Designing an antibody Fv against a DUF2845 protein

The target is a DUF2845 domain-containing protein from Desulfovibrionales, possibly a single domain of it. The site lies mostly on beta strands, where aromatic and aliphatic side chains sit among charged ones.

Target sequence: MRKHFFFLALLLFFAHPAQAADMRCQGDLMTPGTIITKVRQKCGDPLWEDRIGEVKSTTRSGGERLLYITQLTYEASGGYYVLTFEGGELKQSEFFQK

Starting antibody: VH: QVQLVQSGAEVKKPGSSVKVSCKASGGTFKGAVVSWVRQAPGQGLEWMGWILVVLDQTHYAQKFQGRVTITADESTSTAYMELSSLRSEDTAVYYCARRYKKDTYWGQGTLVTVSS VL: DIQMTQSPSSLSASVGDRVTITCRASQGIDKYLNWYQQKPGKAPKLLIYDASSLHSGVPSRFSGSGSGTDFTLTISSLQPEDFATYYCQQDFDRPPTFGQGTKVEIK

Modelled complex:
Amino acid sequence: MRKHFFFLALLLFFAHPAQAADMRCQGDLMTPGTIITKVRQKCGDPLWEDRIGEVKSTTRSGGERLLYITQLTYEASGGYYVLTFEGGELKQSEFFQK
Amino acid sequence: QVQLVQSGAEVKKPGSSVKVSCKASGGTFKGAVVSWVRQAPGQGLEWMGWILVVLDQTHYAQKFQGRVTITADESTSTAYMELSSLRSEDTAVYYCARRYKKDTYWGQGTLVTVSS
Amino acid sequence: DIQMTQSPSSLSASVGDRVTITCRASQGIDKYLNWYQQKPGKAPKLLIYDASSLHSGVPSRFSGSGSGTDFTLTISSLQPEDFATYYCQQDFDRPPTFGQGTKVEIK
């Protein structure tokens, strides 16, 4: 049985506190596991898209592939959401009130 | 109409620092990304770094890491780029560029001349 | 860093000519490719984003195509105001990088 995965906001010189929070777009909640194409379809163009790194993953045949880590930044709900994807799958959403 | 107005030309001595300002009007500043790009005389464009204004998040080209600082002031809609330890090869026109989603507009450029 | 190589480095053309400039990335960049126009003494101006999308206010004689590593900017009928230097730029991965430029000169 898999335990809850807690997300730690990566603290660069944070001037603004971040909170884990899911973004709602066109009635749908963008939760962990949501595919990036659905997020783009439901939430539209982000303010910023940033490829911040990559992880290695093992294929079924025992080979390796690279999964990009992508962040999309959206303005919504009177603040800003930063959505972090690994291999196109949503892993973390953070909300910044500003 | 988006407009970016940069500070005036500067003449600097080697080893000193320069701080260039970039004031934005006519568009969203808080949700924008401001990039700094320079162009040495007769040369191409060289990206230096960017700031995502609302998050105060920066990224710098490795070549300038440790010498460049990019900041923004939301209350005045002004971004800044400071380059330290100036050398003659830093003589260039320095541009700011403001991006909001897919719209990108550039400032007029600031000539910085570094000479002994 | 992803290197961007433009071809040719310069060309001479007459008003009315069809002009083609190519840009090659050192690795796949999907469609994250922009084209800029720069006239002497002026700031660059965005022409095309995402390889083929025309930026607001840019004349329809400009077009872009390609994906992956090979990209093309085309001017279908060159006008007097199109004599400039053209740059490609990728924003697929950090850091964003520019091609070396292509100068389009009057013949």

Residues marked heavy or light belong to the antibody, and numbering runs sequentially along each chain, without an antibody numbering scheme. All structures and binding outcomes here come from computation, and none has been measured. Each variant is built on and compared with the baseline, the best design so far.

What happens when heavy Y100L is paired with light Y32W? Heavy Tyr100 in CDR-H3 rests against target Leu47, and light Tyr32 in CDR-L1 hydrogen-bonds to target Glu49. The variant is predicted to bind far more weakly and is dropped. It yields no reliable pose to inspect. Losing one ring or enlarging the other may spoil the fit, but the two effects cannot be separated.

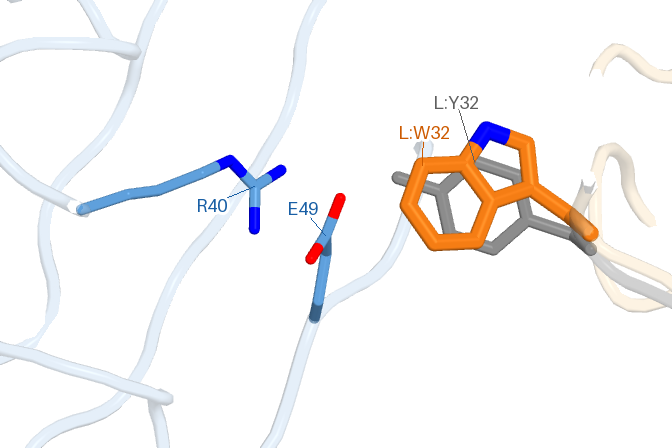
Light Y32W, with the old side chain gray, the new one orange, and target Arg40 and Glu49 blue. The close-ups each come from a single predicted structure, whose polar contacts are dashed; the description keeps to bonds found in a majority of the models.

What does light D93L do in CDR-L3, where the aspartate only grazes target Arg51? It is predicted to strengthen binding and enters the baseline. The leucine lies against target Arg51 and Tyr68, while light Tyr32 gains packing and a hydrogen bond with that arginine. A nonpolar side chain probably suits the tyrosine ring and the arginine's hydrocarbon stem better than a short carboxylate does.

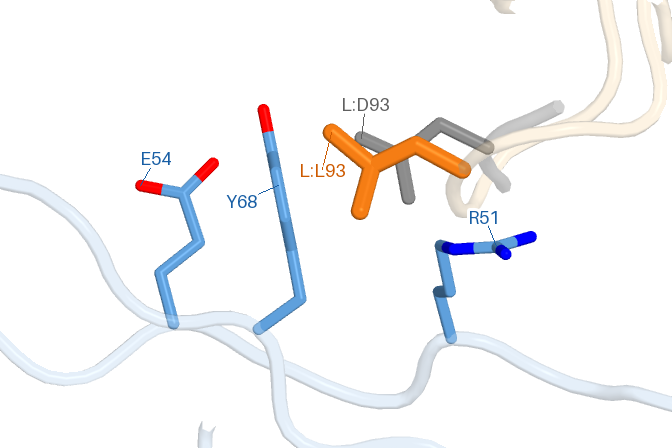
Light D93L beside target Arg51, Glu54 and Tyr68.

How does the antibody fare with heavy W50S and R99E? Trp50 in CDR-H2 and Arg99 in CDR-H3 both lean on target Trp48. Binding is predicted to weaken, so the baseline stands. The glutamate still reaches target Trp48, but the serine makes no lasting contact, and light Tyr32 loses a hydrogen bond to target Arg40. Lost aromatic packing is a plausible cause, though the charge reversal may contribute.

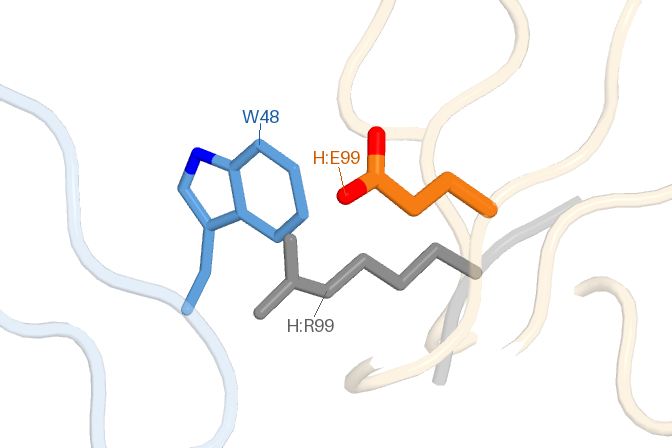
Heavy R99E next to target Trp48.

What comes of light R94K? This CDR-L3 arginine forms a salt bridge with target Asp50 and touches target Ile52. The variant is predicted to bind more weakly and is set aside. Lysine keeps the salt bridge but lacks the Ile52 contact, and light Tyr32 loses its hydrogen bond to target Arg51. Positive charge alone is apparently not enough here.

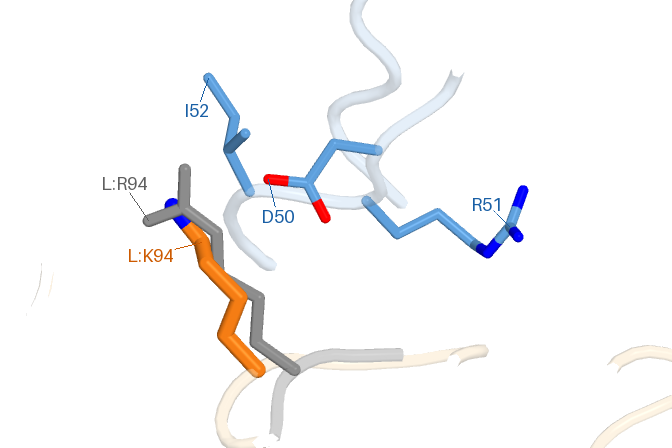
Light R94K with target Asp50, Arg51 and Ile52.

And light F92D, in the same loop? The phenylalanine lies against target Arg51 and Tyr68, and its backbone hydrogen-bonds to that arginine. The mutation is predicted to weaken binding greatly and is discarded. No dependable complex emerges. Although aspartate might pair with an arginine, this patch likely needs the broad nonpolar surface of the ring.

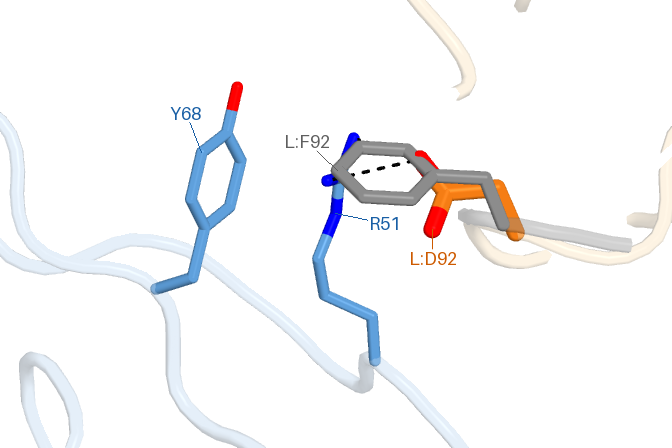
Light F92D near target Arg51 and Tyr68.

What if heavy Y100R accompanies light L93I? The tyrosine contacts target Leu47, and the leucine contacts target Arg51 and Tyr68. This variant is predicted to bind more weakly, and neither mutation is kept. Both new residues retain those partners, heavy Arg100 adds a salt bridge to target Glu75, and heavy Lys101 gains a backbone hydrogen bond with target Leu47. The contacts therefore do not explain the decline.

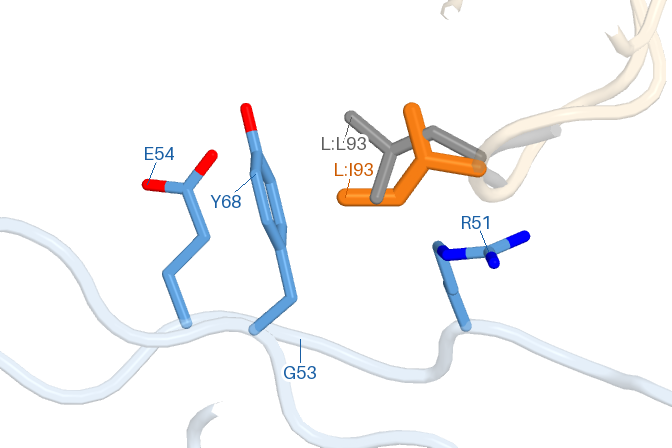
Light L93I among target Arg51, Gly53, Glu54 and Tyr68.

How does light R94N compare, again replacing the arginine that meets target Asp50 and Ile52? Predicted binding is essentially unchanged, and arginine stays. Asparagine hydrogen-bonds to target Asp50, which suggests that a neutral polar partner can stand in for the salt bridge. It also lacks the Ile52 contact, so that loss alone cannot account for the lysine result.

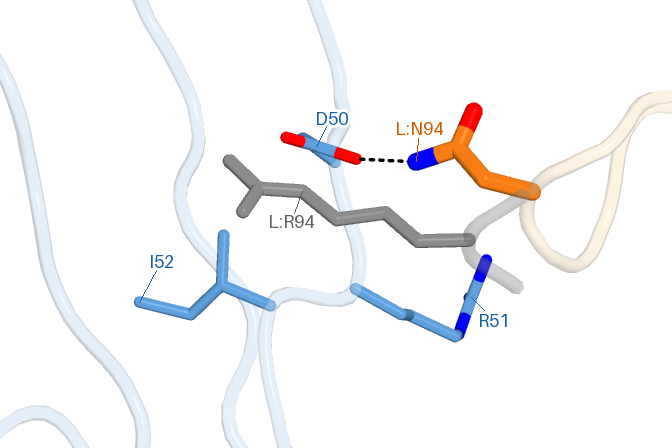
Light R94N with target Asp50, Arg51 and Ile52.

What follows from heavy G31K in CDR-H1, where glycine only brushes target Leu47? The variant is predicted to bind more tightly and becomes the baseline. Lysine runs along target Leu47 and forms a salt bridge with target Glu75, so its stem and charged tip probably both help. Elsewhere, light Gln27 gains a hydrogen bond to target Glu54 and light Leu93 reaches target Gly53, while heavy Lys101 and light Tyr32 give up some contacts.

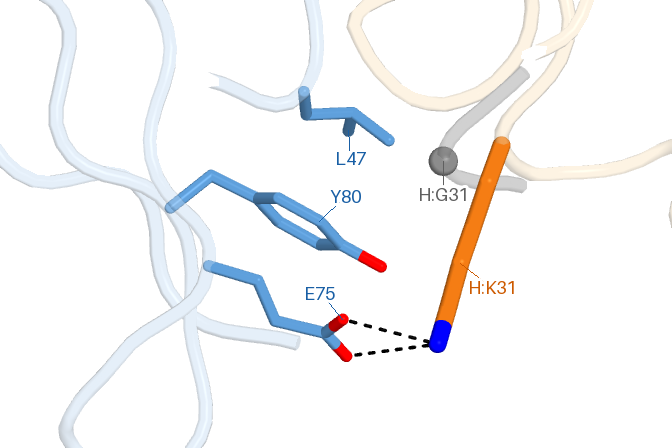
Heavy G31K beside target Leu47, Glu75 and Tyr80.

What is the effect of heavy L55Y? This CDR-H2 leucine nestles against target Tyr80 and Phe96. Binding is predicted to weaken sharply, so leucine remains. The tyrosine instead hydrogen-bonds to target Thr73 and touches target Val82, and light Tyr32 loses its hydrogen bond to target Glu49. The larger, more polar residue seems to fit the aromatic patch poorly, and its new contacts do not appear to compensate.

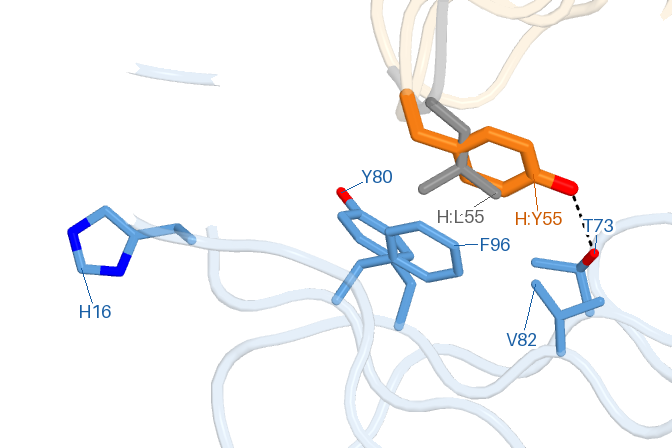
Heavy L55Y with target His16, Thr73, Tyr80, Val82 and Phe96.

Where do heavy D56G and light Y32F lead? The CDR-H2 aspartate scarcely reaches target Ala15, while the tyrosine hydrogen-bonds to target Glu49 and Arg51 and rests on the latter. The variant is predicted to bind about as tightly as the baseline and is not adopted. Glycine has no stable contact, and phenylalanine keeps the packing without the hydrogen bonds. The hydroxyl thus looks dispensable, unless the two mutations offset each other.

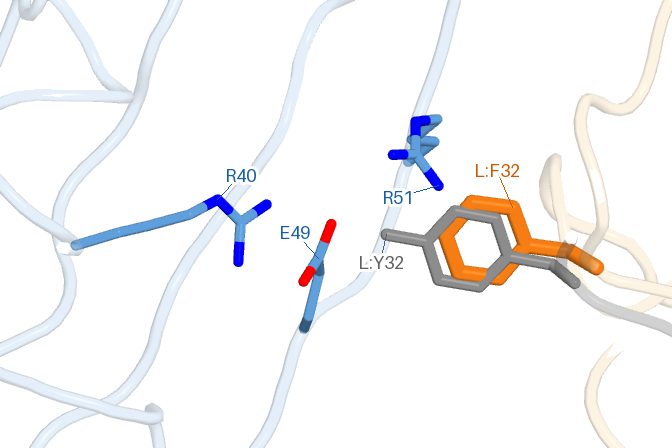
Light Y32F near target Arg40, Glu49 and Arg51.

What about heavy R99M with light L93Y? The arginine contacts target Trp48, and the leucine now spans target Arg51, Gly53, Glu54 and Tyr68. The pair is predicted to weaken binding and is left behind. Methionine preserves the Trp48 contact, but the new tyrosine engages only target Tyr68, through packing and a hydrogen bond. Light Gln27 and Arg94 lose hydrogen bonds, although heavy Lys101 gains packing. A disturbed light-chain fit may be responsible, but neither mutation is tested alone.

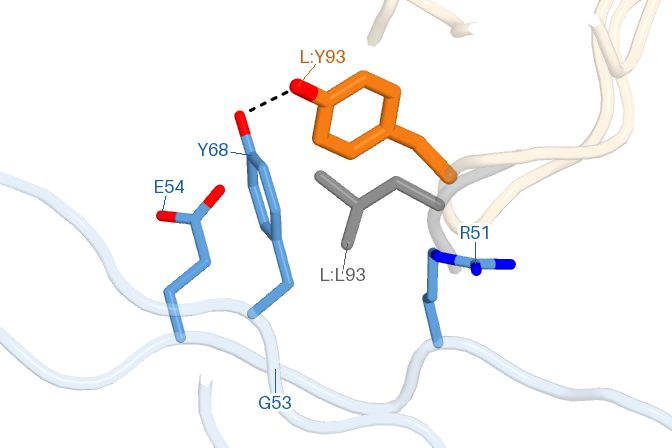
Light L93Y among target Arg51, Gly53, Glu54 and Tyr68.

How do heavy L52F and H59T act together in CDR-H2? The leucine at this stage only skims target Trp48 and Thr73, and the histidine has no consistent target partner. The variant is predicted to bind more tightly, and both mutations join the baseline. Phenylalanine covers target Leu47, Trp48 and Thr73, and heavy Val54 gains packing and a backbone hydrogen bond with target Lys98. Threonine makes no lasting contact, so the ring filling spare space is a plausible explanation, though an indirect effect of H59T cannot be excluded.

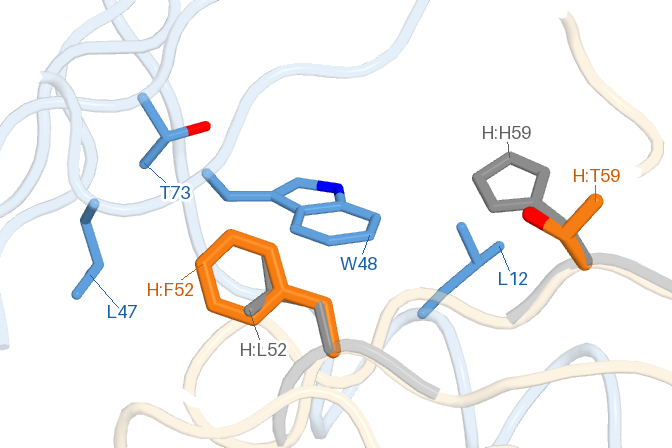
Heavy L52F and H59T with target Leu12, Leu47, Trp48 and Thr73.

What does heavy V33I do at a CDR-H1 position that touches target Trp48? Predicted binding holds level, and valine is retained. Isoleucine meets the same tryptophan, and its extra carbon apparently finds nothing further to engage.

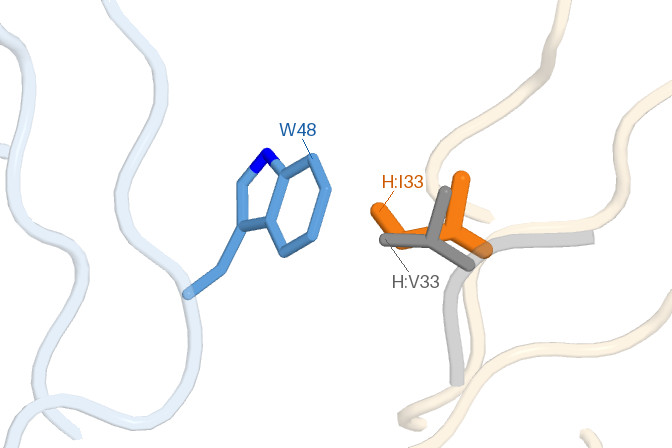
Heavy V33I next to target Trp48.

What results from light G28E in CDR-L1, where glycine makes only glancing contact with target Tyr68? The variant is predicted to bind much like the baseline, which stays in place. Glutamate also hardly reaches that tyrosine, and heavy Val54 loses its hydrogen bond to target Lys98. The position is probably too peripheral for this change to matter.

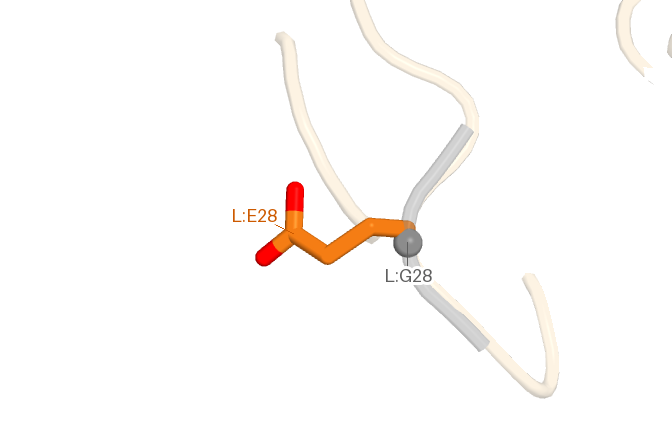
Light G28E, with no target residue near enough to draw.

How does light L93F fare in place of the leucine lying across target Arg51, Gly53, Glu54 and Tyr68? It is predicted to leave binding about the same, so leucine is carried on. Phenylalanine covers the same residues, while light Gln27 loses its hydrogen bond to target Glu54. The patch seems to accept either nonpolar shape without rewarding extra bulk.

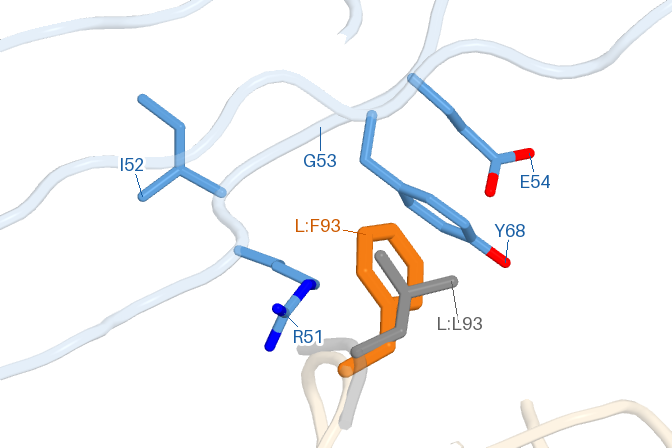
Light L93F among target Arg51, Ile52, Gly53, Glu54 and Tyr68.

What happens when heavy K31W is combined with heavy L55Y? The lysine touches target Leu47 and pairs with target Glu75, and the leucine sits against target Tyr80 and Phe96. The variant is predicted to bind much more weakly and is rejected. Its pose is too uncertain to describe. L55Y alone already carries a large predicted penalty, so the tryptophan's own effect is unknown.

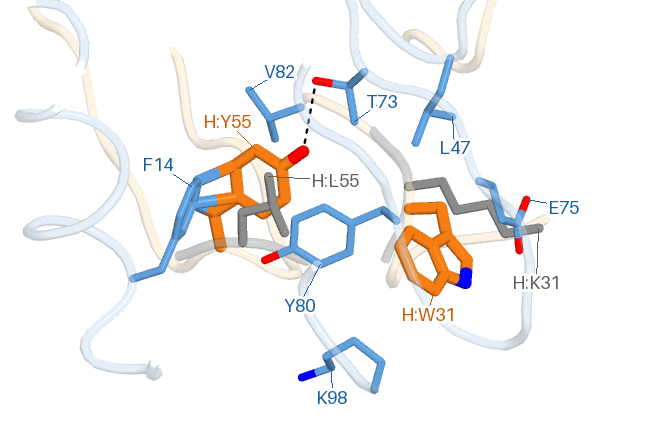
Heavy K31W and L55Y with target residues including Leu47, Thr73, Glu75 and Tyr80.

The best design overall carries light D93L and heavy G31K, L52F and H59T. It is predicted to bind far more tightly than the starting antibody, and its interface is modelled with confidence.

Final antibody: VH: QVQLVQSGAEVKKPGSSVKVSCKASGGTFKKAVVSWVRQAPGQGLEWMGWIFVVLDQTTYAQKFQGRVTITADESTSTAYMELSSLRSEDTAVYYCARRYKKDTYWGQGTLVTVSS VL: DIQMTQSPSSLSASVGDRVTITCRASQGIDKYLNWYQQKPGKAPKLLIYDASSLHSGVPSRFSGSGSGTDFTLTISSLQPEDFATYYCQQDFLRPPTFGQGTKVEIK

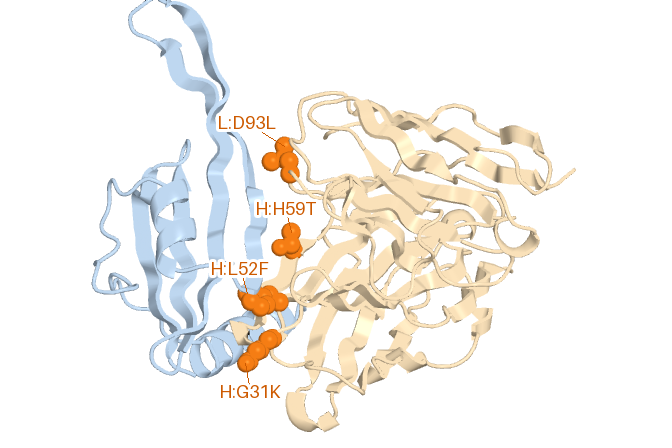
The whole final complex, with the target pale blue, the antibody pale orange, and side chains that differ from the start as orange spheres.

So what does this target want from a binder? On the heavy chain, the predictions favor close packing around target Leu47 and Trp48, supplied by heavy Val33, Trp50, Phe52, Arg99 and Tyr100, although Phe52 is tested only alongside Thr59. They also favor a lysine at heavy 31 that reaches target Glu75, and a leucine at heavy 55 against target Tyr80 and Phe96.

On the light chain, they favor nonpolar cover for target Arg51 and Tyr68, with phenylalanine at 92 and leucine or phenylalanine at 93. Tyrosine or phenylalanine appears to serve at light 32, and arginine or asparagine at light 94 facing target Asp50. The predictions argue against aspartate at light 92 or 93, lysine at light 94 and tyrosine at heavy 55, and against assuming that an added hydrogen bond or salt bridge makes a better design.